The target was a BrnT family toxin from Hyphomicrobiales, possibly a single domain of the full protein. Its site comprised an N-terminal helix, the loop after it, and several neighboring strands and turns.

Target sequence: MSFEAEQVFLNEPLLVAGDERHSGSERRFHALGHAGNGRRLHITFTLRYDARLIRVISARDMSRKERAVYDQQD

The starting design was a 93-residue minibinder: MSPLDALRRLRSAASRPDAPPDEAIGREAARLMSEAAEEMGSPALRRLAEQLERAVERGASREEVMAFVQLFILRALRERGRPVGPAFEIAFQ

Predicted complex (target, then binder):
């Protein structure tokens, strides 16, 4: 999974969105993309070291709704 | 200075205590990303720039802007065949 998660950020298409909800912890972001083997993933990540490191918190297969949004990006 | 070099400097400036307001950072990042994507002729980079533009229009925070900036820099360096260094940390099991 970790290798596949990193590939999401280097493949296209890639969709990124912020999570506007904060509870005093670090800001989280979400990415939709695919690994080199075609697997479609939802990634949750944060940034560290003044935005120079991408810290991947979770990776999972896209839900049906997420896949629908993702597939509309061309 | 190239738009990509300027973008890397903006990332550094955004972390400083005397950084510009979030709105100014977002507008400048969007401008630089659009210019760099055009220079490189990269559809992937252009797509990121467009996503940032929409986020800036909705009032994205500095943190969200910097997420787009970092992802843009990482992909741009990869497209140029440059080493990206340690760019990822995996924090799940």
């Amino acid at each position: 999974m970790s290798f596949e998660a990193e590939q999401v950020f280097l493949n296209e298409p890639l969709l990124v969105a912020g999570d506007e909800r904060h509870s005093g912890s670090e800001r989280r972001f979400h990415a939709l993309g695919h690994a080199g083997n075609g697997r479609r993933l939802h990634i949750t990540f944060t940034l560290r070291y003044d935005a120079r490191l991408i810290r991947v918190i979770s990776a999972r297969d896209m839900s049906r709704k997420e896949r629908a949004v993702y597939d509309q990006q061309d | 200075m190239s738009p990509l070099d300027a973008l890397r400097r903006l990332r550094s400036a955004a972390s400083r205590p005397d950084a510009p307001p979030d709105e100014a950072i977002g507008r400048e990042a969007a401008r630089l990303m659009s210019e760099a994507a055009e220079e490189m002729g990269s559809p992937a980079l252009r797509r990121l720039a467009e996503q940032l533009e929409r986020a800036v229009e909705r009032g994205a925070s500095r943190e969200e802007v910097m997420a787009f900036v970092q992802l843009f820099i990482l992909r741009a360096l990869r497209e140029r065949g440059r080493p990206v260094g340690p760019a990822f940390e995996i924090a799940f099991q």

All structures and binding outcomes came from computer models of the complex, and none was measured. Each design was made from the running best and compared with it. Residues belong to the binder unless assigned to the target.

The first design had tyrosine in place of Arg11, lysine in place of Arg47, valine in place of Leu48 and alanine in place of Ser61. Their predicted effect on binding was severely detrimental. Arg11 had rested against target Ala51 and Arg52, Arg47 had formed a salt bridge with target Glu12, and Ser61 had hydrogen-bonded to target Arg27. The variant could not be placed reliably, so no single edit could be blamed.

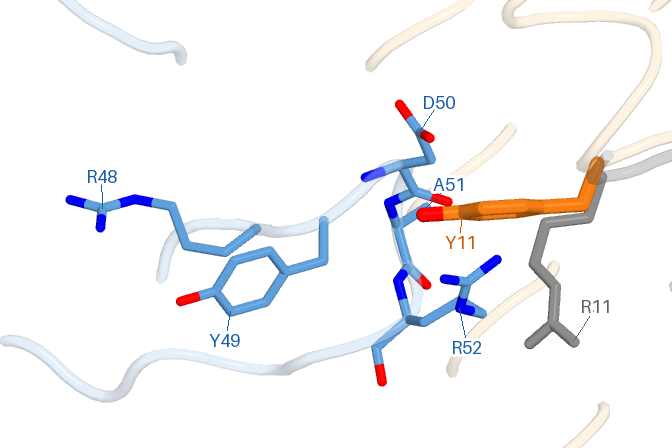
Tyrosine in place of Arg11, overlaid on the earlier pose near target Asp50, Ala51 and Arg52, with the old side chain gray, the new one orange and the target blue. In every panel, a dashed line is a polar contact in that particular model; the text follows the consensus of the predictions, so the two can differ.

Glutamate in place of Gln70, in helix 4, left the binder's modeled hold on the target looser. Glutamine had touched target Ala51, Arg52 and Ile54 and hydrogen-bonded to the Arg52 backbone, whereas glutamate kept only the Ala51 contact. A carboxylate cannot donate a hydrogen bond as an amide can, which may explain the loss.

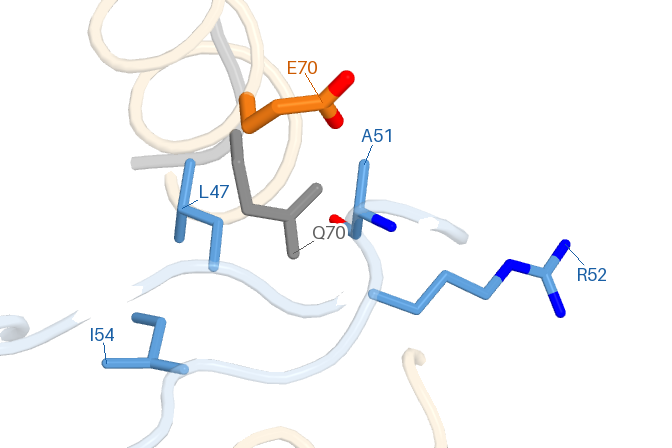
Glutamate in place of Gln70, with target Leu47, Ala51, Arg52 and Ile54.

The mutant with serine in place of Arg78, also in helix 4, was expected to bind more avidly, and it became the running best. Both residues only grazed target Leu10. Val84 now settled against that leucine, while Arg75 lost a hydrogen bond to the backbone of target Phe9. Removing the long side chain may have let the neighboring loop move in.

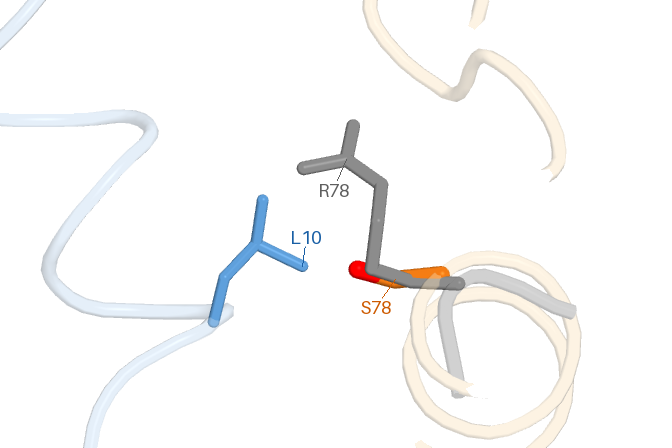
Serine in place of Arg78, beside target Leu10.

With valine in place of Ser15, tyrosine in place of Gln51 and glutamine in place of Phe88, the computed effect was strongly detrimental. No trustworthy pose emerged. Gln51 had hydrogen-bonded to the backbone of target Leu14 and Val16, and Phe88 had lain against target Glu6, Phe9 and Ile54. Losing either the amide or the ring was a plausible cause.

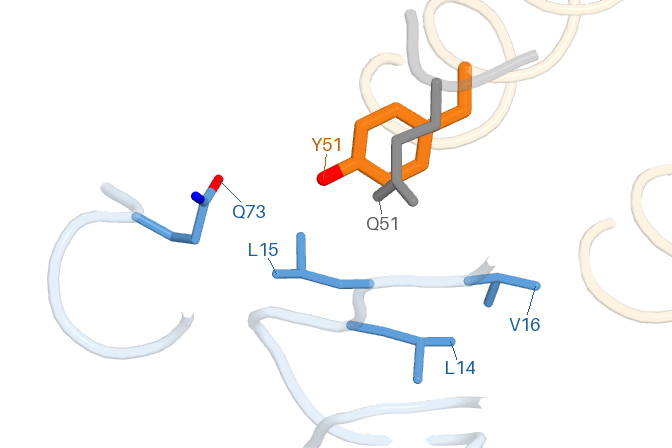
Tyrosine in place of Gln51, with target Leu14, Leu15 and Val16.

Lysine in place of Arg11, aspartate in place of Pro43 and glycine in place of Phe88 loosened the predicted hold. Lys11 gained a hydrogen bond to the backbone of target Ala51 but no longer reached target Arg52, and Asp43 made no lasting contact. Gly88 offered a backbone hydrogen bond to target Glu6 but nothing to cover the hydrophobic patch. Glu89 also lost its backbone pairing with target Ile54, suggesting that the ring had helped seat the binder's strand.

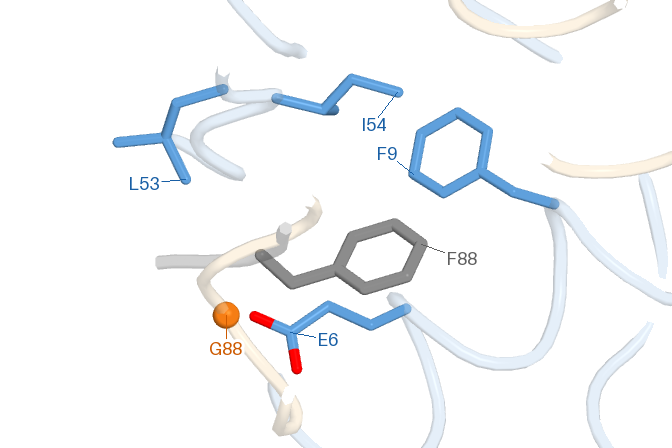
Glycine in place of Phe88, with target Glu6, Phe9, Leu53 and Ile54.

A mutant with histidine in place of Ala44, serine in place of Glu63 and phenylalanine in place of Ala91 was expected to bind less avidly. His44 still hydrogen-bonded to target Glu12, Ser63 added a hydrogen bond to target Arg27, and Phe91 kept alanine's contacts with target Arg55 and Val56. Apart from Arg75 no longer resting on target Leu10, the contacts offered little explanation.

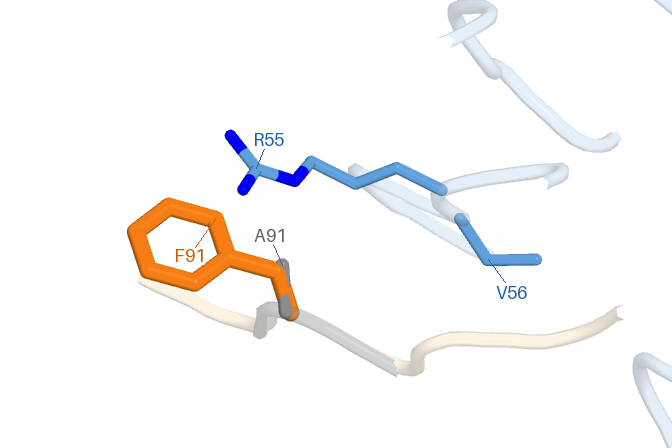
Phenylalanine in place of Ala91, with target Arg55 and Val56.

The next design had valine in place of Gln51, tyrosine in place of Ala67, glutamine in place of Glu89 and tryptophan in place of Phe92. The predicted effect was very unfavorable, and the model found no dependable pose. The edits removed the Gln51 amide and the charge that had paired Glu89 with target Arg55. They also added bulk where Ala67 had met target Phe29 and where Phe92 had lain along target Val56 to Ala59, so several causes were possible.

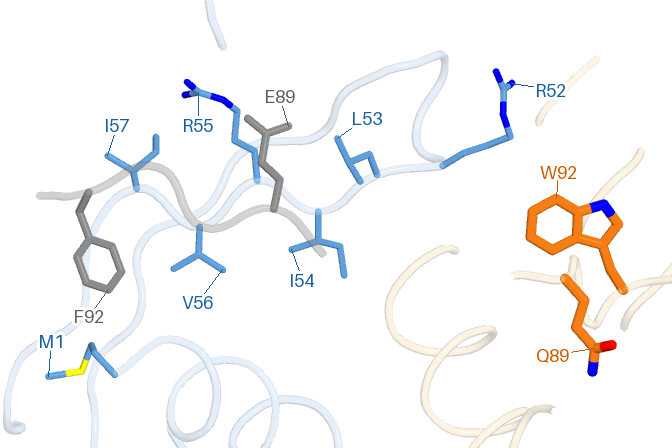
Tryptophan in place of Phe92 and glutamine in place of Glu89, overlaid on the earlier pose near target Met1 and Arg52 to Ile57.

Aspartate in place of Ser12, in helix 1, left the modeled hold about as it was, and the edit was not kept. Serine had made no steady contact, and aspartate only brushed target Arg52 without forming a salt bridge.

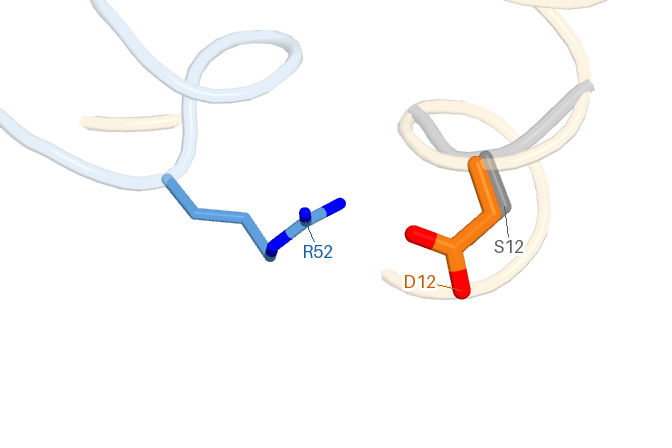
Aspartate in place of Ser12, near target Arg52.

The mutant with asparagine in place of Arg47, phenylalanine in place of Ser78 and tyrosine in place of Phe88 was predicted to bind less avidly. Asn47 exchanged the salt bridge with target Glu12 for a hydrogen bond to the backbone of target Leu14, and Phe78 leaned on target Leu10. Tyr88 lost all of phenylalanine's contacts, perhaps because its hydroxyl fitted the patch poorly, although the edit was not tested alone.

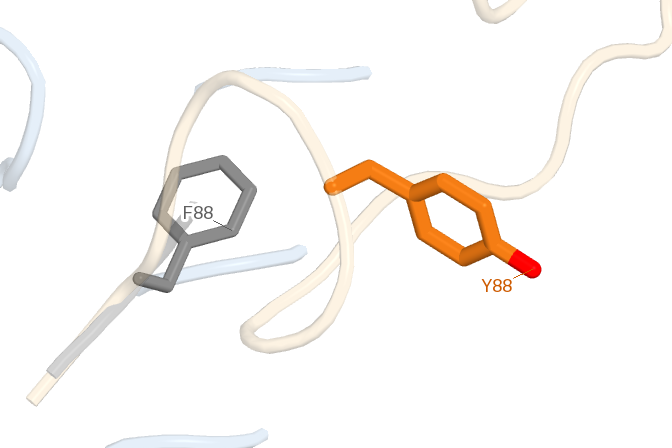
Tyrosine in place of Phe88, with the old binder overlaid on the new pose and no target residue close enough to draw.

Aspartate in place of Ser12 returned alongside serine in place of Ala13, tyrosine in place of Val65 and tyrosine in place of Arg82. The computed effect was favorable, and all four were carried forward. Asp12 now formed a salt bridge with target Arg52, and Ser15 went from touching target Asp50 to hydrogen-bonding with it. The other three positions made no steady contact. Since aspartate alone had been neutral, they may have helped indirectly by positioning helix 1.

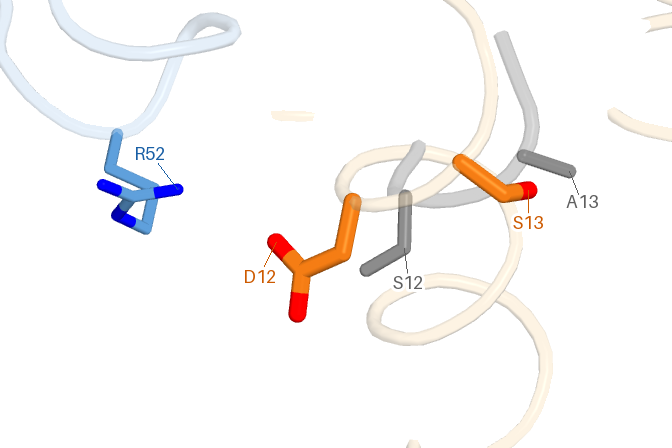
Aspartate in place of Ser12 and serine in place of Ala13, near target Arg52.

Lysine in place of Arg11, glutamine in place of Arg75 and serine in place of Val84 left the predicted hold much looser. Arg75 had hydrogen-bonded to the backbone of target Phe9, Leu10 and Asn11, at the end of the target's helix, where exposed carbonyls suit a positive side chain. Glutamine made only glancing contact there, and Ser84 gave up valine's packing against target Leu10. Lys11 again missed target Arg52, and the recently gained bonds of Asp12 and Ser15 disappeared.

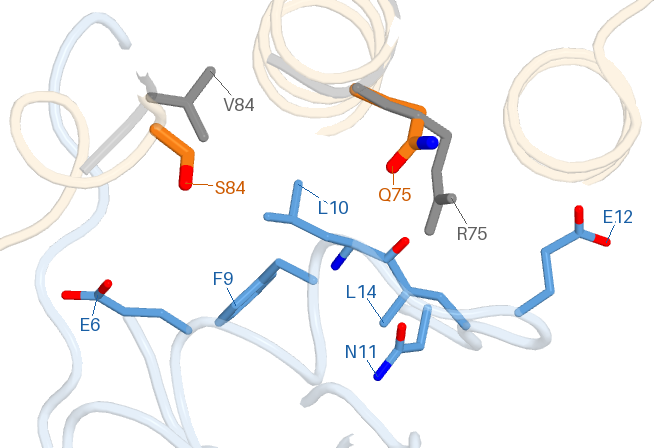
Glutamine in place of Arg75 and serine in place of Val84, with target Glu6, Phe9, Leu10 and Asn11.

The mutant with arginine in place of Val56, in helix 3, was expected to bind about as well as the running best and was set aside. Neither side chain made steady contact with the target.

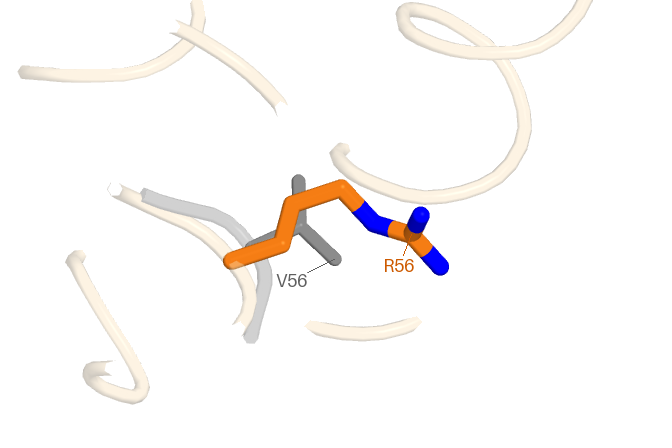
Arginine in place of the binder's Val56, with no target residue close enough to draw.

The predicted effect of arginine in place of Glu38, in helix 2, was neutral, and the running best stood. This position lay outside the interface, which probably explained why reversing its charge mattered so little.

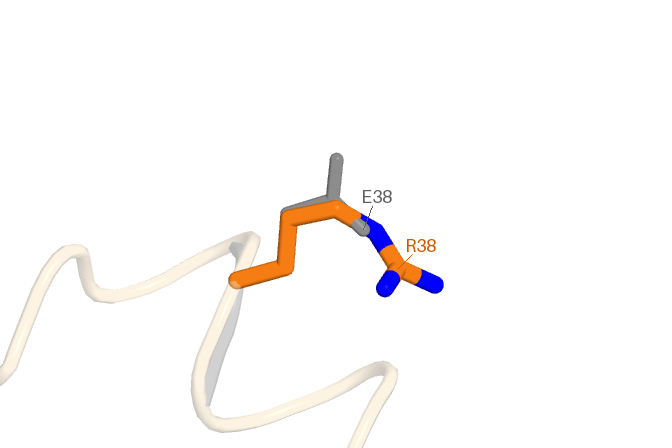
Arginine in place of Glu38, with no target residue close enough to draw.

Aspartate in place of Arg16, alanine in place of Ser78, glutamate in place of Pro86 and alanine in place of Ile90 left the computed hold roughly unchanged, and none was kept. Ala90 lost isoleucine's contacts with target Ser2 and Val56, and the salt bridges of Asp12 and Glu64 broke. Asp16 and Glu86 touched nothing steadily. New packing may have compensated, with Ala78 and Leu74 against target Leu10 and Ala67 against target Leu47.

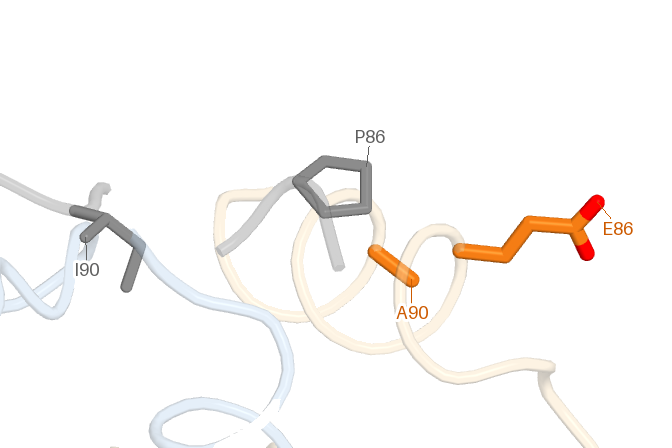
Alanine in place of Ile90 and glutamate in place of Pro86, with the old binder overlaid on the new pose and no target residue close enough to draw.

The mutant with leucine in place of Ala49, arginine in place of Val56 and arginine in place of Ser61 was predicted to bind more avidly, and it became the running best. The contacts did not explain the gain. Leu49 and Arg56 stayed clear of the target, Arg61 lost serine's hydrogen bond to target Arg27, and Leu71 came away from target Ile54. Arg56 had been neutral alone, so the other edits or the combination presumably mattered.

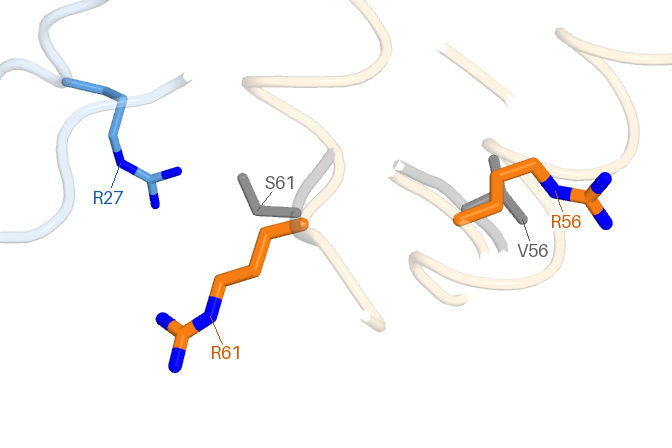
Arginine in place of both Ser61 and Val56 of the binder, with target Arg27.

Another design had glutamate in place of Gln70, phenylalanine in place of Arg75, alanine in place of Gly85 and aspartate in place of Glu89. Its modeled effect on binding was severely detrimental, and its pose was uncertain. Glu70 had already been unfavorable alone, Phe75 could not supply arginine's hydrogen bonds, and the shorter Asp89 may have struggled to reach target Arg55.

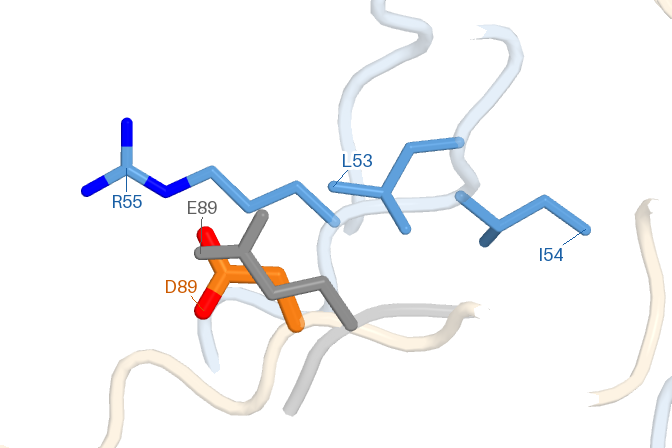
Aspartate in place of Glu89, with target Leu53, Ile54 and Arg55.

Glutamate in place of Ala87, just before the binder's strand, left the predicted hold far looser. Alanine had made a backbone-to-backbone hydrogen bond with target Ile54. Glutamate lost it and merely skimmed target Arg52 and Leu53. The larger, charged side chain probably kept the two backbones from pairing.

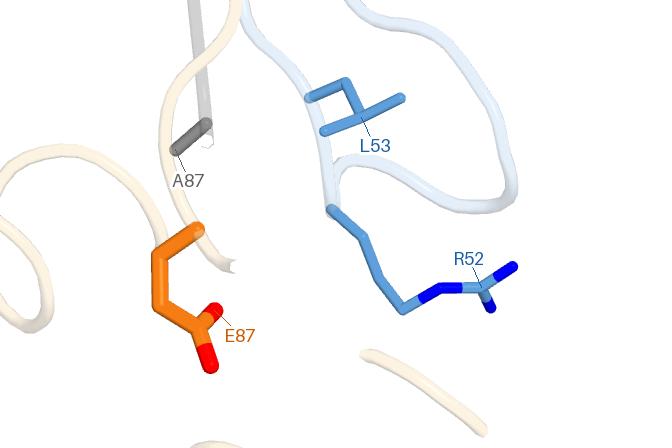
Glutamate in place of Ala87, with target Arg52 and Leu53.

The mutant with asparagine in place of Gln51, aspartate in place of Glu63, phenylalanine in place of Glu64 and threonine in place of Ile90 was expected to bind much less avidly. It had no reliable pose. The shorter Asn51 may have failed to reach the backbone of target Leu14 and Val16. However, the other edits also changed residues that had touched target Arg27, Phe29, Ser2 and Val56, so the cause remained open.

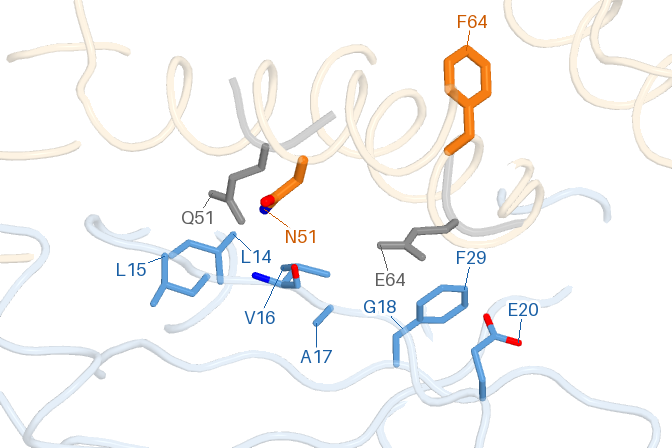
Asparagine in place of Gln51 and phenylalanine in place of Glu64, overlaid on the earlier pose near target Leu14 to Gly18, Glu20 and Phe29.

The best design overall carried Asp12, Ser13, Leu49, Arg56, Arg61, Tyr65, Ser78 and Tyr82. It was predicted to bind far better than the start, with a confidently modeled interface.

Its sequence was: MSPLDALRRLRDSASRPDAPPDEAIGREAARLMSEAAEEMGSPALRRLLEQLERARERGARREEYMAFVQLFILRALSERGYPVGPAFEIAFQ

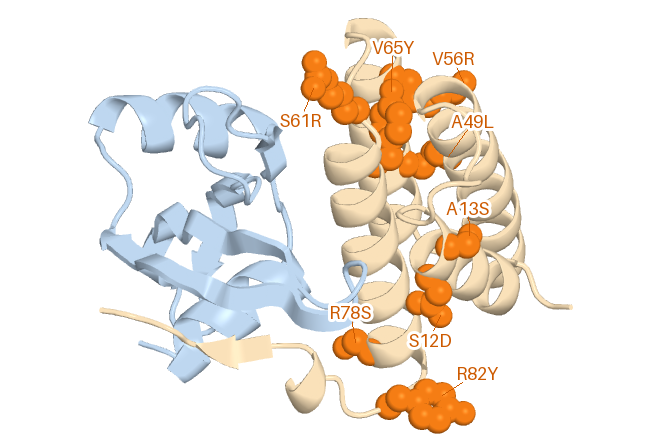
The final complex, with the target pale blue, the binder pale orange and the side chains that differ from the start as orange spheres.

Overall, the predictions favored a binder whose backbone paired with target Ile54 and Val56 through positions 87, 89 and 91, with a small alanine at 87 and Glu89 reaching target Arg55. Hydrophobic side chains covered the surrounding surface: Phe88 and Leu71 on target Phe9, Phe68 on target Val16, Val84 on target Leu10, and Phe92 along target Val56 to Ala59. Long hydrogen-bond donors at Gln51, Gln70 and Arg75 met exposed target backbone, while Arg47 and Asp12 complemented target Glu12 and Arg52. Serine was preferred to arginine at 78.

The clearest things to avoid were glutamates at 70 and 87, each predicted to weaken binding on its own. Every design that replaced Arg11, Arg47, Gln51, Arg75, Phe88 or Glu89 also fared worse in the predictions, though always with other edits present.